# Side-chain changes in a minibinder for nucleoid-associated protein Y981_01010

The target was the nucleoid-associated protein Y981_01010.

Target sequence: MMPDFMKKAQELQEKMAKIQEDAGSRTVEGSAGGKMVTVTVNGRMEVVSLRIEPAILKNEDPAFIEDLIVAALNDGLKKARDMMAQSLLEASGLPPGLGGFPGL

Starting binder sequence: SRLRGLTREERRRIFEENKEEIIRFFKENLEQFVWLFRVMFGVPEEKLEQLRHPEEYGLDPDEVYFRNFERVIPVLAQ

The two are predicted to dock like this:
Amino acid sequence: MMPDFMKKAQELQEKMAKIQEDAGSRTVEGSAGGKMVTVTVNGRMEVVSLRIEPAILKNEDPAFIEDLIVAALNDGLKKARDMMAQSLLEASGLPPGLGGFPGL
Amino acid sequence: SRLRGLTREERRRIFEENKEEIIRFFKENLEQFVWLFRVMFGVPEEKLEQLRHPEEYGLDPDEVYFRNFERVIPVLAQ
């Protein structure tokens, strides 16, 4: 029992390390306001780029633009987390739908 | 895998019999398991800090590590 656990735990750790090594090269796009603001976020949860539609820079309140940036960032960060969670799920072999919390 | 179908009592026995090795493995890979728990299981940041520093939160470290052991078993049972 214990040698089997340790072997599988070491295999999981190796899979996690590979997923983390590749995380910086994998990206998703977050957006808000029908793509008035878009962001690119990588699997390391780093914001790679931000684009704001030029028209809204000229025509909108700064507060509105700030709200769109926050919304786009949160959308991108969520998608990046979901991307990494999916990679871990696939590597683990767990059934779909167990990406949630045990007992909470 | 022989990890399938274990009762909680069996998991406790395995943990207690192998405690030092299991705890050492989690400590050596702490941030990877924190990352796993955050990303795969959605563990809140407050509880992740309790994993890192259980004594600072008045928690029994052995019970925290037992819970970590139990949480990982379904992942490994595949």

All structures and effects on binding described here were computed, and none was tested by experiment.

## Candidate 1: R2Y, Q32N and V75S

With R2Y, Q32N and V75S, predicted affinity decreased sharply, and the starting design remained the current lead. Binder Q32, in the first helix, had hydrogen-bonded to target Q13 and Q20, while V75, in the third, had rested against target L12. No reliable binding mode emerged. Asparagine may have fallen short of those partners, and serine offered less nonpolar surface.

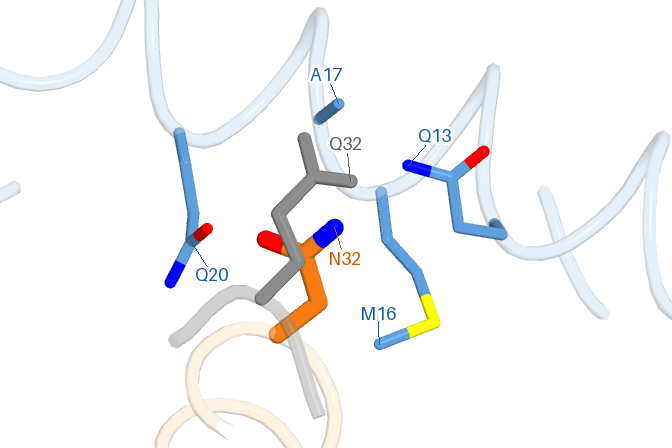
Q32N, with the old side chain gray, the new one orange, and target Q13, M16, A17 and Q20 blue. Throughout, dashed lines are the polar contacts of just the one model drawn; a bond that most other predictions lack is treated as absent in the text.

## Candidate 2: F25A, W35L, V75H and L76V

The combination of F25A, W35L, V75H and L76V greatly underperformed in silico and could not be placed with confidence. Binder W35 had spanned target M16, I19, Q20, M84 and L88, while F25 and L76 had both met target A9. Shrinking all three probably removed much of the buried surface.

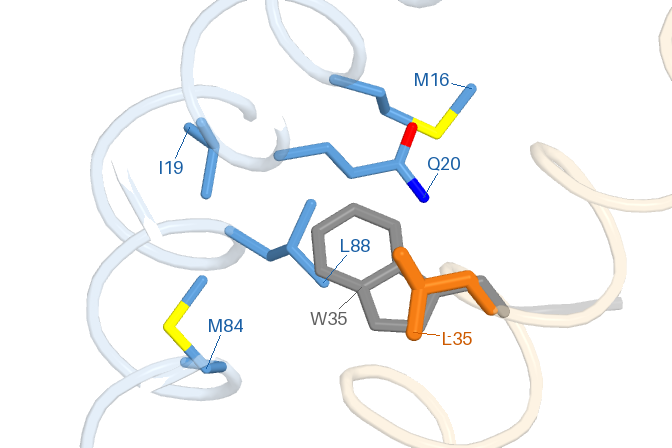
W35L laid onto the earlier pose, beside target M16, I19, Q20, M84 and L88.

## Candidate 3: L36I and M40Q

Together, L36I and M40Q were predicted to destabilize the complex severely, leaving its geometry uncertain. Both original side chains had reached target L88 from successive turns of the binder's first helix. Altered branching or a polar amide may have suited this greasy patch poorly.

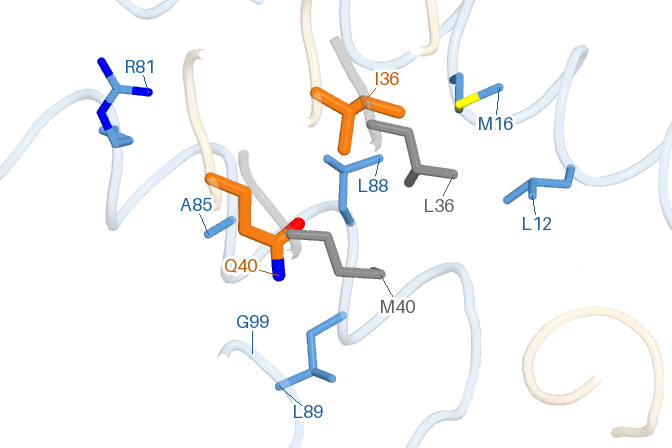
M40Q and L36I laid onto the earlier pose, near target M16, A85, L88 and L89.

## Candidate 4: R2I, L3F, F25W and Q78I

R2I, L3F, F25W and Q78I gave a poorer predicted binder. In the binder's terminal loops, F3 added contact with target K8, and I78 reached target L89 and F101. However, the binder shifted, and its W25 and N29 hydrogen-bonded to target Q13 in place of Q32. The bulkier ring may have forced a rearrangement that outweighed the new contacts.

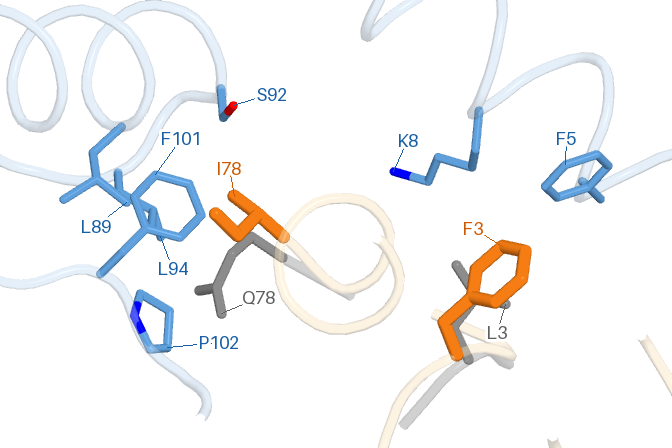
Q78I and L3F near target F5, K8, L94 and F101, with the old binder laid onto the new pose.

## Candidate 5: R2Y, N18M, W35Q and R38Y

After R2Y, N18M, W35Q and R38Y, predicted affinity decreased steeply. Binder N18 had touched target M2, and R38 had only grazed target R81. The new contacts could not be assigned, but exchanging the broad W35 ring for an amide beside target M16 and M84 was a plausible cost.

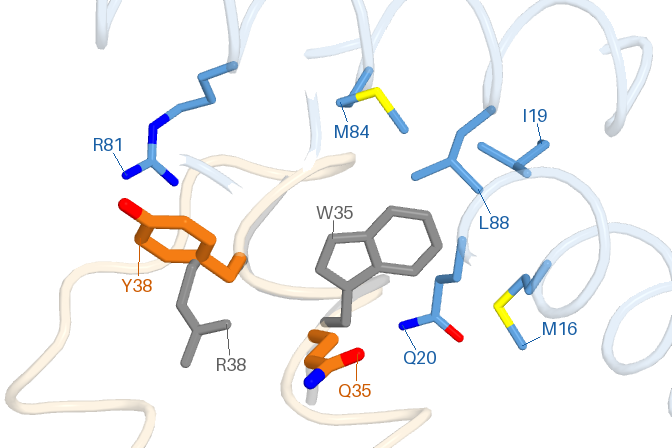
W35Q and R38Y laid onto the earlier pose, with target M16, Q20, R81 and M84.

## Candidate 6: L6K, F25Y and L36V

A far poorer predicted binder resulted from L6K, F25Y and L36V, with no dependable orientation. Any of them could have contributed: lysine brought charge where binder L6 had met target M1, tyrosine added a hydroxyl to the ring near target A9, and valine shortened the reach toward target M16 and L88.

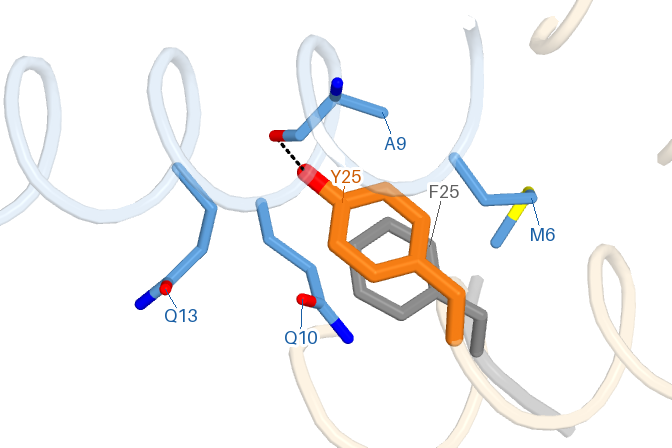
F25Y beside target M6, A9, Q10 and Q13.

## Candidate 7: L36F and V75N

The pair L36F and V75N underperformed in silico. Binder F36 still met target M16 and L88, but N75 gave up target L12 and only brushed K8. The binder also moved, and its Q78 lost target L94. Extra bulk at one position or polarity at the other may have unsettled the fit.

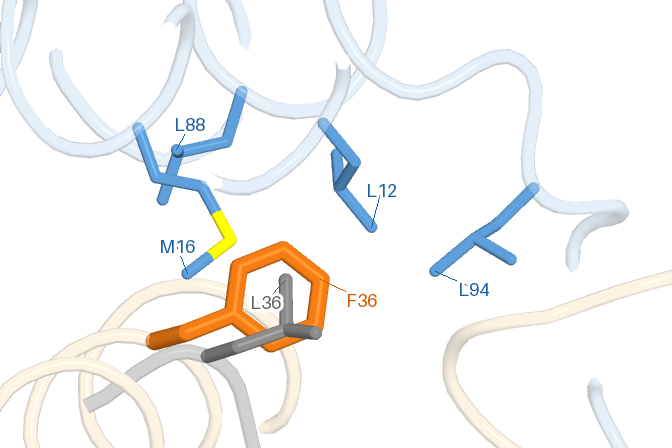
L36F among target L12, M16, L88 and L94.

## Candidate 8: F33V, W35I, R38Y and R71Q

F33V, W35I, R38Y and R71Q were predicted to destabilize the complex greatly. Binder F33 and W35 had both lain against target M16, and no convincing arrangement formed in their absence. Valine and isoleucine, smaller and less favorable in a helix, probably could not substitute for the rings.

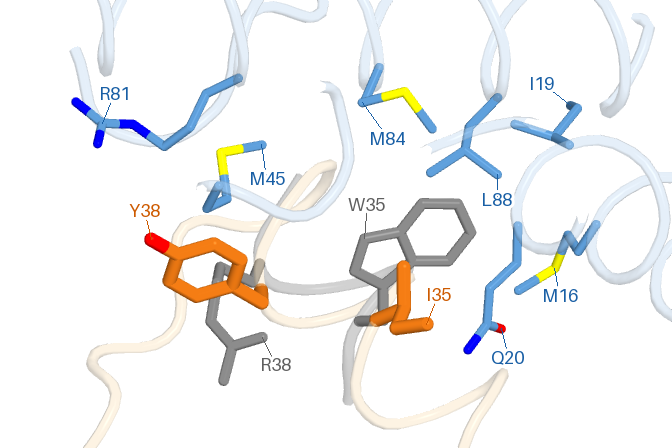
W35I and R38Y with target M16, M45, R81 and M84.

## Candidate 9: F25M and Q32M

Introducing F25M and Q32M decreased predicted affinity. Binder M25 kept target M6 and A9 and exchanged Q10 for F5. M32 touched target Q13 and M16 but lacked the former hydrogen bonds to Q13 and Q20, and binder E21 lost target M2 and M6. Flexible nonpolar chains apparently did not make up for the ring and the amide.

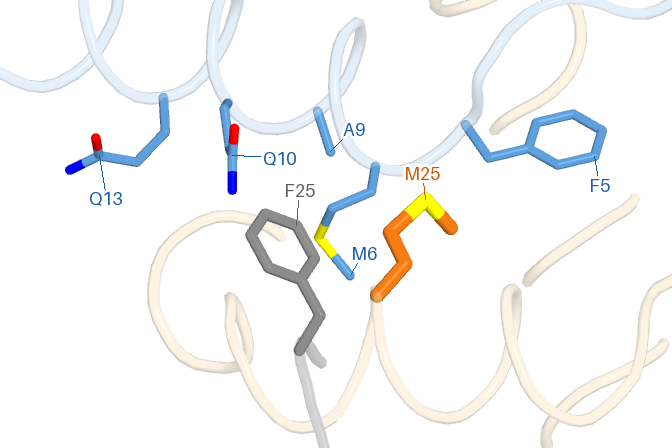
F25M next to target F5, M6, A9 and Q10.

## Candidate 10: S1H, N18V, F41L and R71V

The candidate carrying S1H, N18V, F41L and R71V underperformed badly in silico, and its placement was unresolved. Binder S1 and R71 had been marginal to the interface, whereas N18 had contacted target M2 and F41 target P102. These modest contacts did not explain so large a loss.

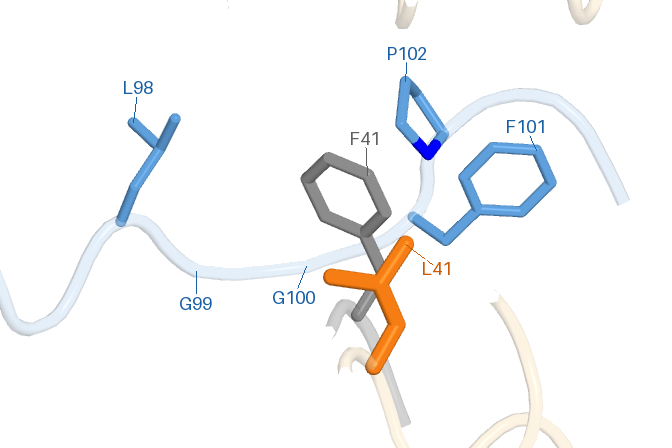
F41L alongside target G99, G100, F101 and P102.

## Candidate 11: R2H and V39P

R2H with V39P brought a large decrease in predicted affinity and no credible bound structure. Binder V39 had nestled among target M84, A85 and L88. Proline, lacking a backbone amide hydrogen, probably distorted the first helix at this contact.

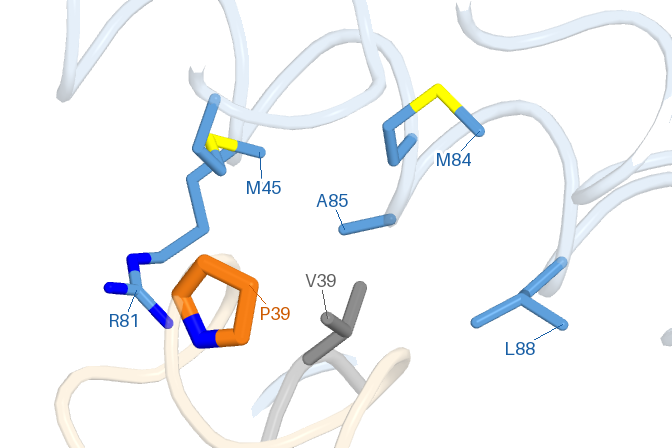
V39P laid onto the earlier pose, facing target R81, M84, A85 and L88.

## Candidate 12: K27R, F33I, W35M and L36F

Combining K27R, F33I, W35M and L36F produced a much poorer predicted binder of uncertain orientation. Binder K27 had made no lasting contact, but the other three positions had converged on target M16. Their replacements were all hydrophobic, suggesting that shape mattered here as well as greasiness.

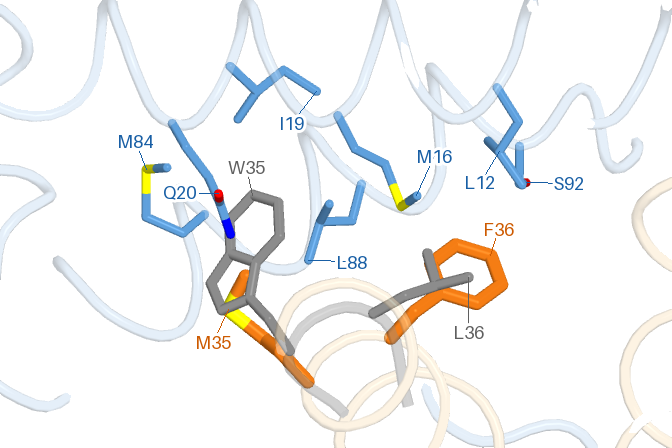
W35M and L36F around target L12, M16, M84 and L88.

## Candidate 13: W35F, K47R and Q78L

With W35F, K47R and Q78L, the design underperformed in silico. Binder W35 had bridged target M16 and M84, Q78 had lain along target S92, G93 and L94, and K47 had lacked a steady partner. The new complex was too uncertain to show which change was costly.

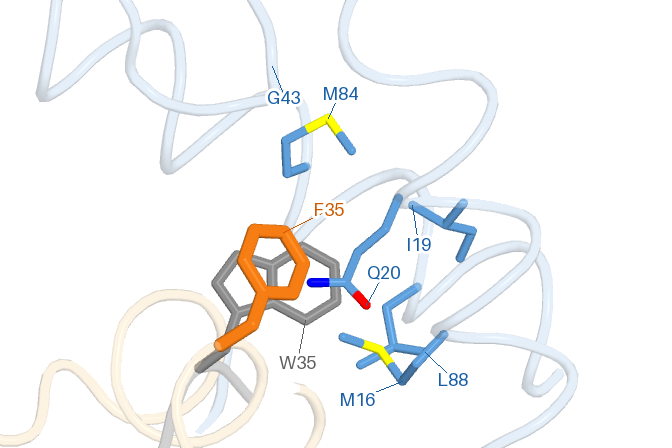
W35F with target M16, I19, Q20, M84 and L88.

## Candidate 14: R38F and V39I

R38F and V39I increased predicted affinity, and this candidate became the current lead. Where binder R38 had only skimmed target R81, F38 settled against both R81 and M45. Binder I39 retained target M84 and A85, lost L88, and formed a backbone hydrogen bond with R81. Removing a positive charge beside the target's arginine while adding nonpolar surface probably helped, although the two changes were not separated.

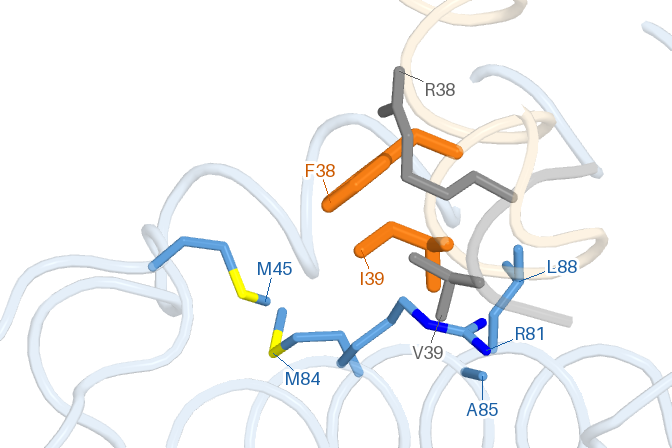
V39I and R38F against target M45, R81, M84 and A85.

## Candidate 15: N29Y, I39V, V43L and V75Q

Relative to the current lead, N29Y, I39V, V43L and V75Q were predicted to destabilize the complex substantially. The set undid the previous change at binder position 39, enlarged the neighbor of target Q13, and made the partner of target L12 polar. Without a trustworthy structure, their effects could not be distinguished.

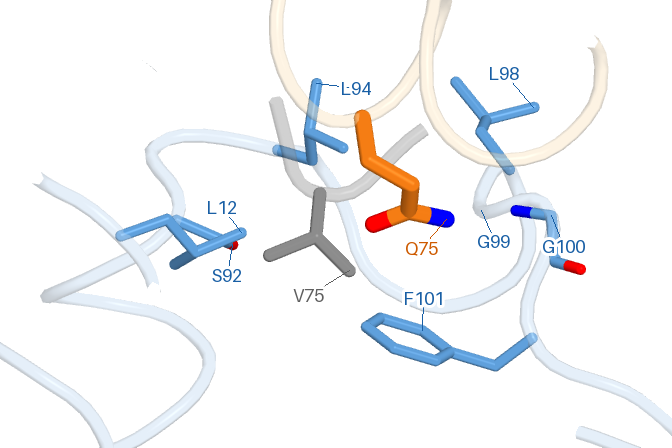
V75Q near target L12, L94 and F101.

## Candidate 16: L51M, I73L and Q78L

L51M, I73L and Q78L yielded a better predicted binder, and all three were carried forward. Binder L73 engaged target F5, which I73 had scarcely reached in the current lead. L78 kept target L94 and added S92 and F101, and binder P74 also gained target F101. M51, in the binder's second helix, had no steady partner. Fuller burial of the two target phenylalanines was a likely benefit.

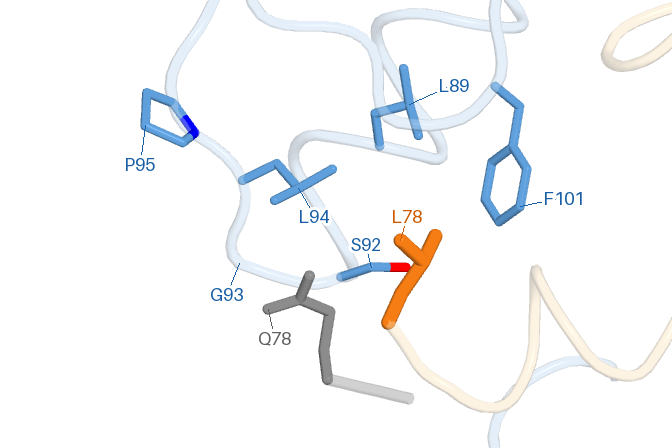
Q78L beside target L89, S92, L94 and F101.

## Candidate 17: E21L, F33Y and V75N

Following E21L, F33Y and V75N, predicted affinity decreased markedly. Binder Y33 still touched target M16, but L21 lost target M2, and N75 traded target L12 and F101 for P102. The binder shifted, separating its L6 and I14 from target M1. As in candidate 7, asparagine seemed a poor match for the nonpolar surroundings of position 75.

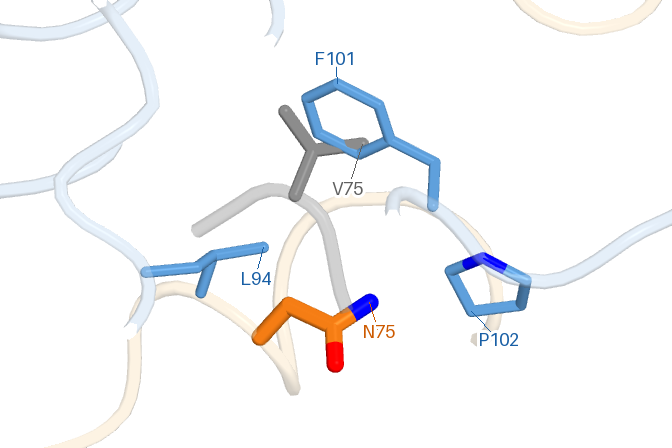
V75N near target L94, F101 and P102, with the old binder laid onto the new pose.

## Candidate 18: L3F, E9A, W35F and P74A

The set L3F, E9A, W35F and P74A outperformed the current lead in silico and replaced it. Binder F3 added target D4 and F5 to M1 and K8, and neighboring R2 formed a salt bridge with target D4. F35 kept target M16, Q20 and M84 but lost I19. Binder A74 stayed against target F101, while binder A9 made no steady contact.

Better anchoring of the N-terminal loop may have driven the gain. L3F and W35F had each appeared in a poorer predicted binder, so their value perhaps depended on the accompanying residues.

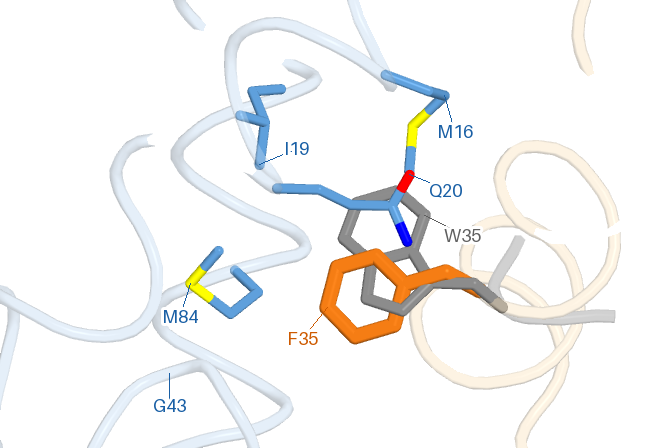
W35F among target M16, I19, Q20 and M84.

## Candidate 19: F3H, F35L and A74Q

F3H, F35L and A74Q decreased predicted affinity sharply and were not kept. Binder H3 held no steady contact, and the salt bridge from R2 to target D4 disappeared. L35 lost target M84, although Q74 added target L104. The pattern suggested that one or both phenyl rings had been important anchors.

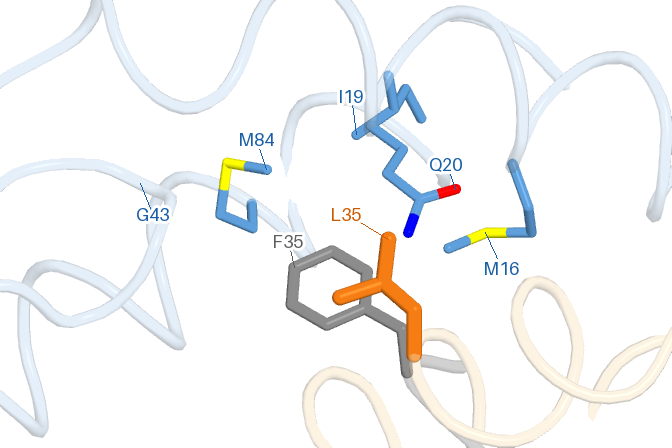
F35L with target M16, I19, Q20 and M84.

## The final design

Candidate 18 was the best overall and a far better predicted binder than the starting design. It carried L3F, E9A, W35F, R38F, V39I, L51M, I73L, P74A and Q78L.

Final binder sequence: SRFRGLTRAERRRIFEENKEEIIRFFKENLEQFVFLFFIMFGVPEEKLEQMRHPEEYGLDPDEVYFRNFERVLAVLAL

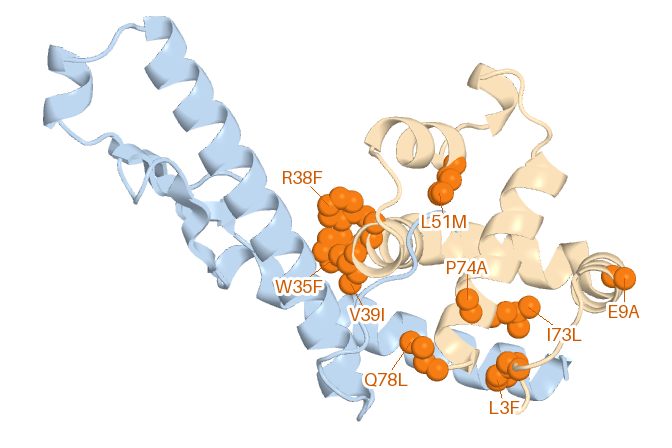
The final complex, with the target pale blue, the binder pale orange, and side chains that differ from the start as orange spheres.

## What the predictions favored

The predictions favored a broad hydrophobic surface with a few polar contacts, although changes always came in groups and preferences at single positions remained inferences. In the binder's first helix, this meant F25 against target M6 and A9, an aromatic ring at position 35 between target M16 and M84, and L36 beside target L12 and M16. Farther along, F38 and I39 met target R81 and its nonpolar neighbors, and M40 covered target L88 and F101. The amides of binder N29 and Q32 suited target Q13.

In the third helix and tail, aliphatic side chains were favored: L73, V75 and L76 over target F5 and L12, and L78 against target L94 and F101. At the N-terminus, the preferred arrangement placed binder F3 on target F5 and paired R2 with target D4.

The changes to avoid were those found only in poorer predicted binders, notably nonaromatic residues at binder position 35, polar ones at 40 or 75, proline at 39, histidine at 3, and every tested replacement of F25, F33 or L36.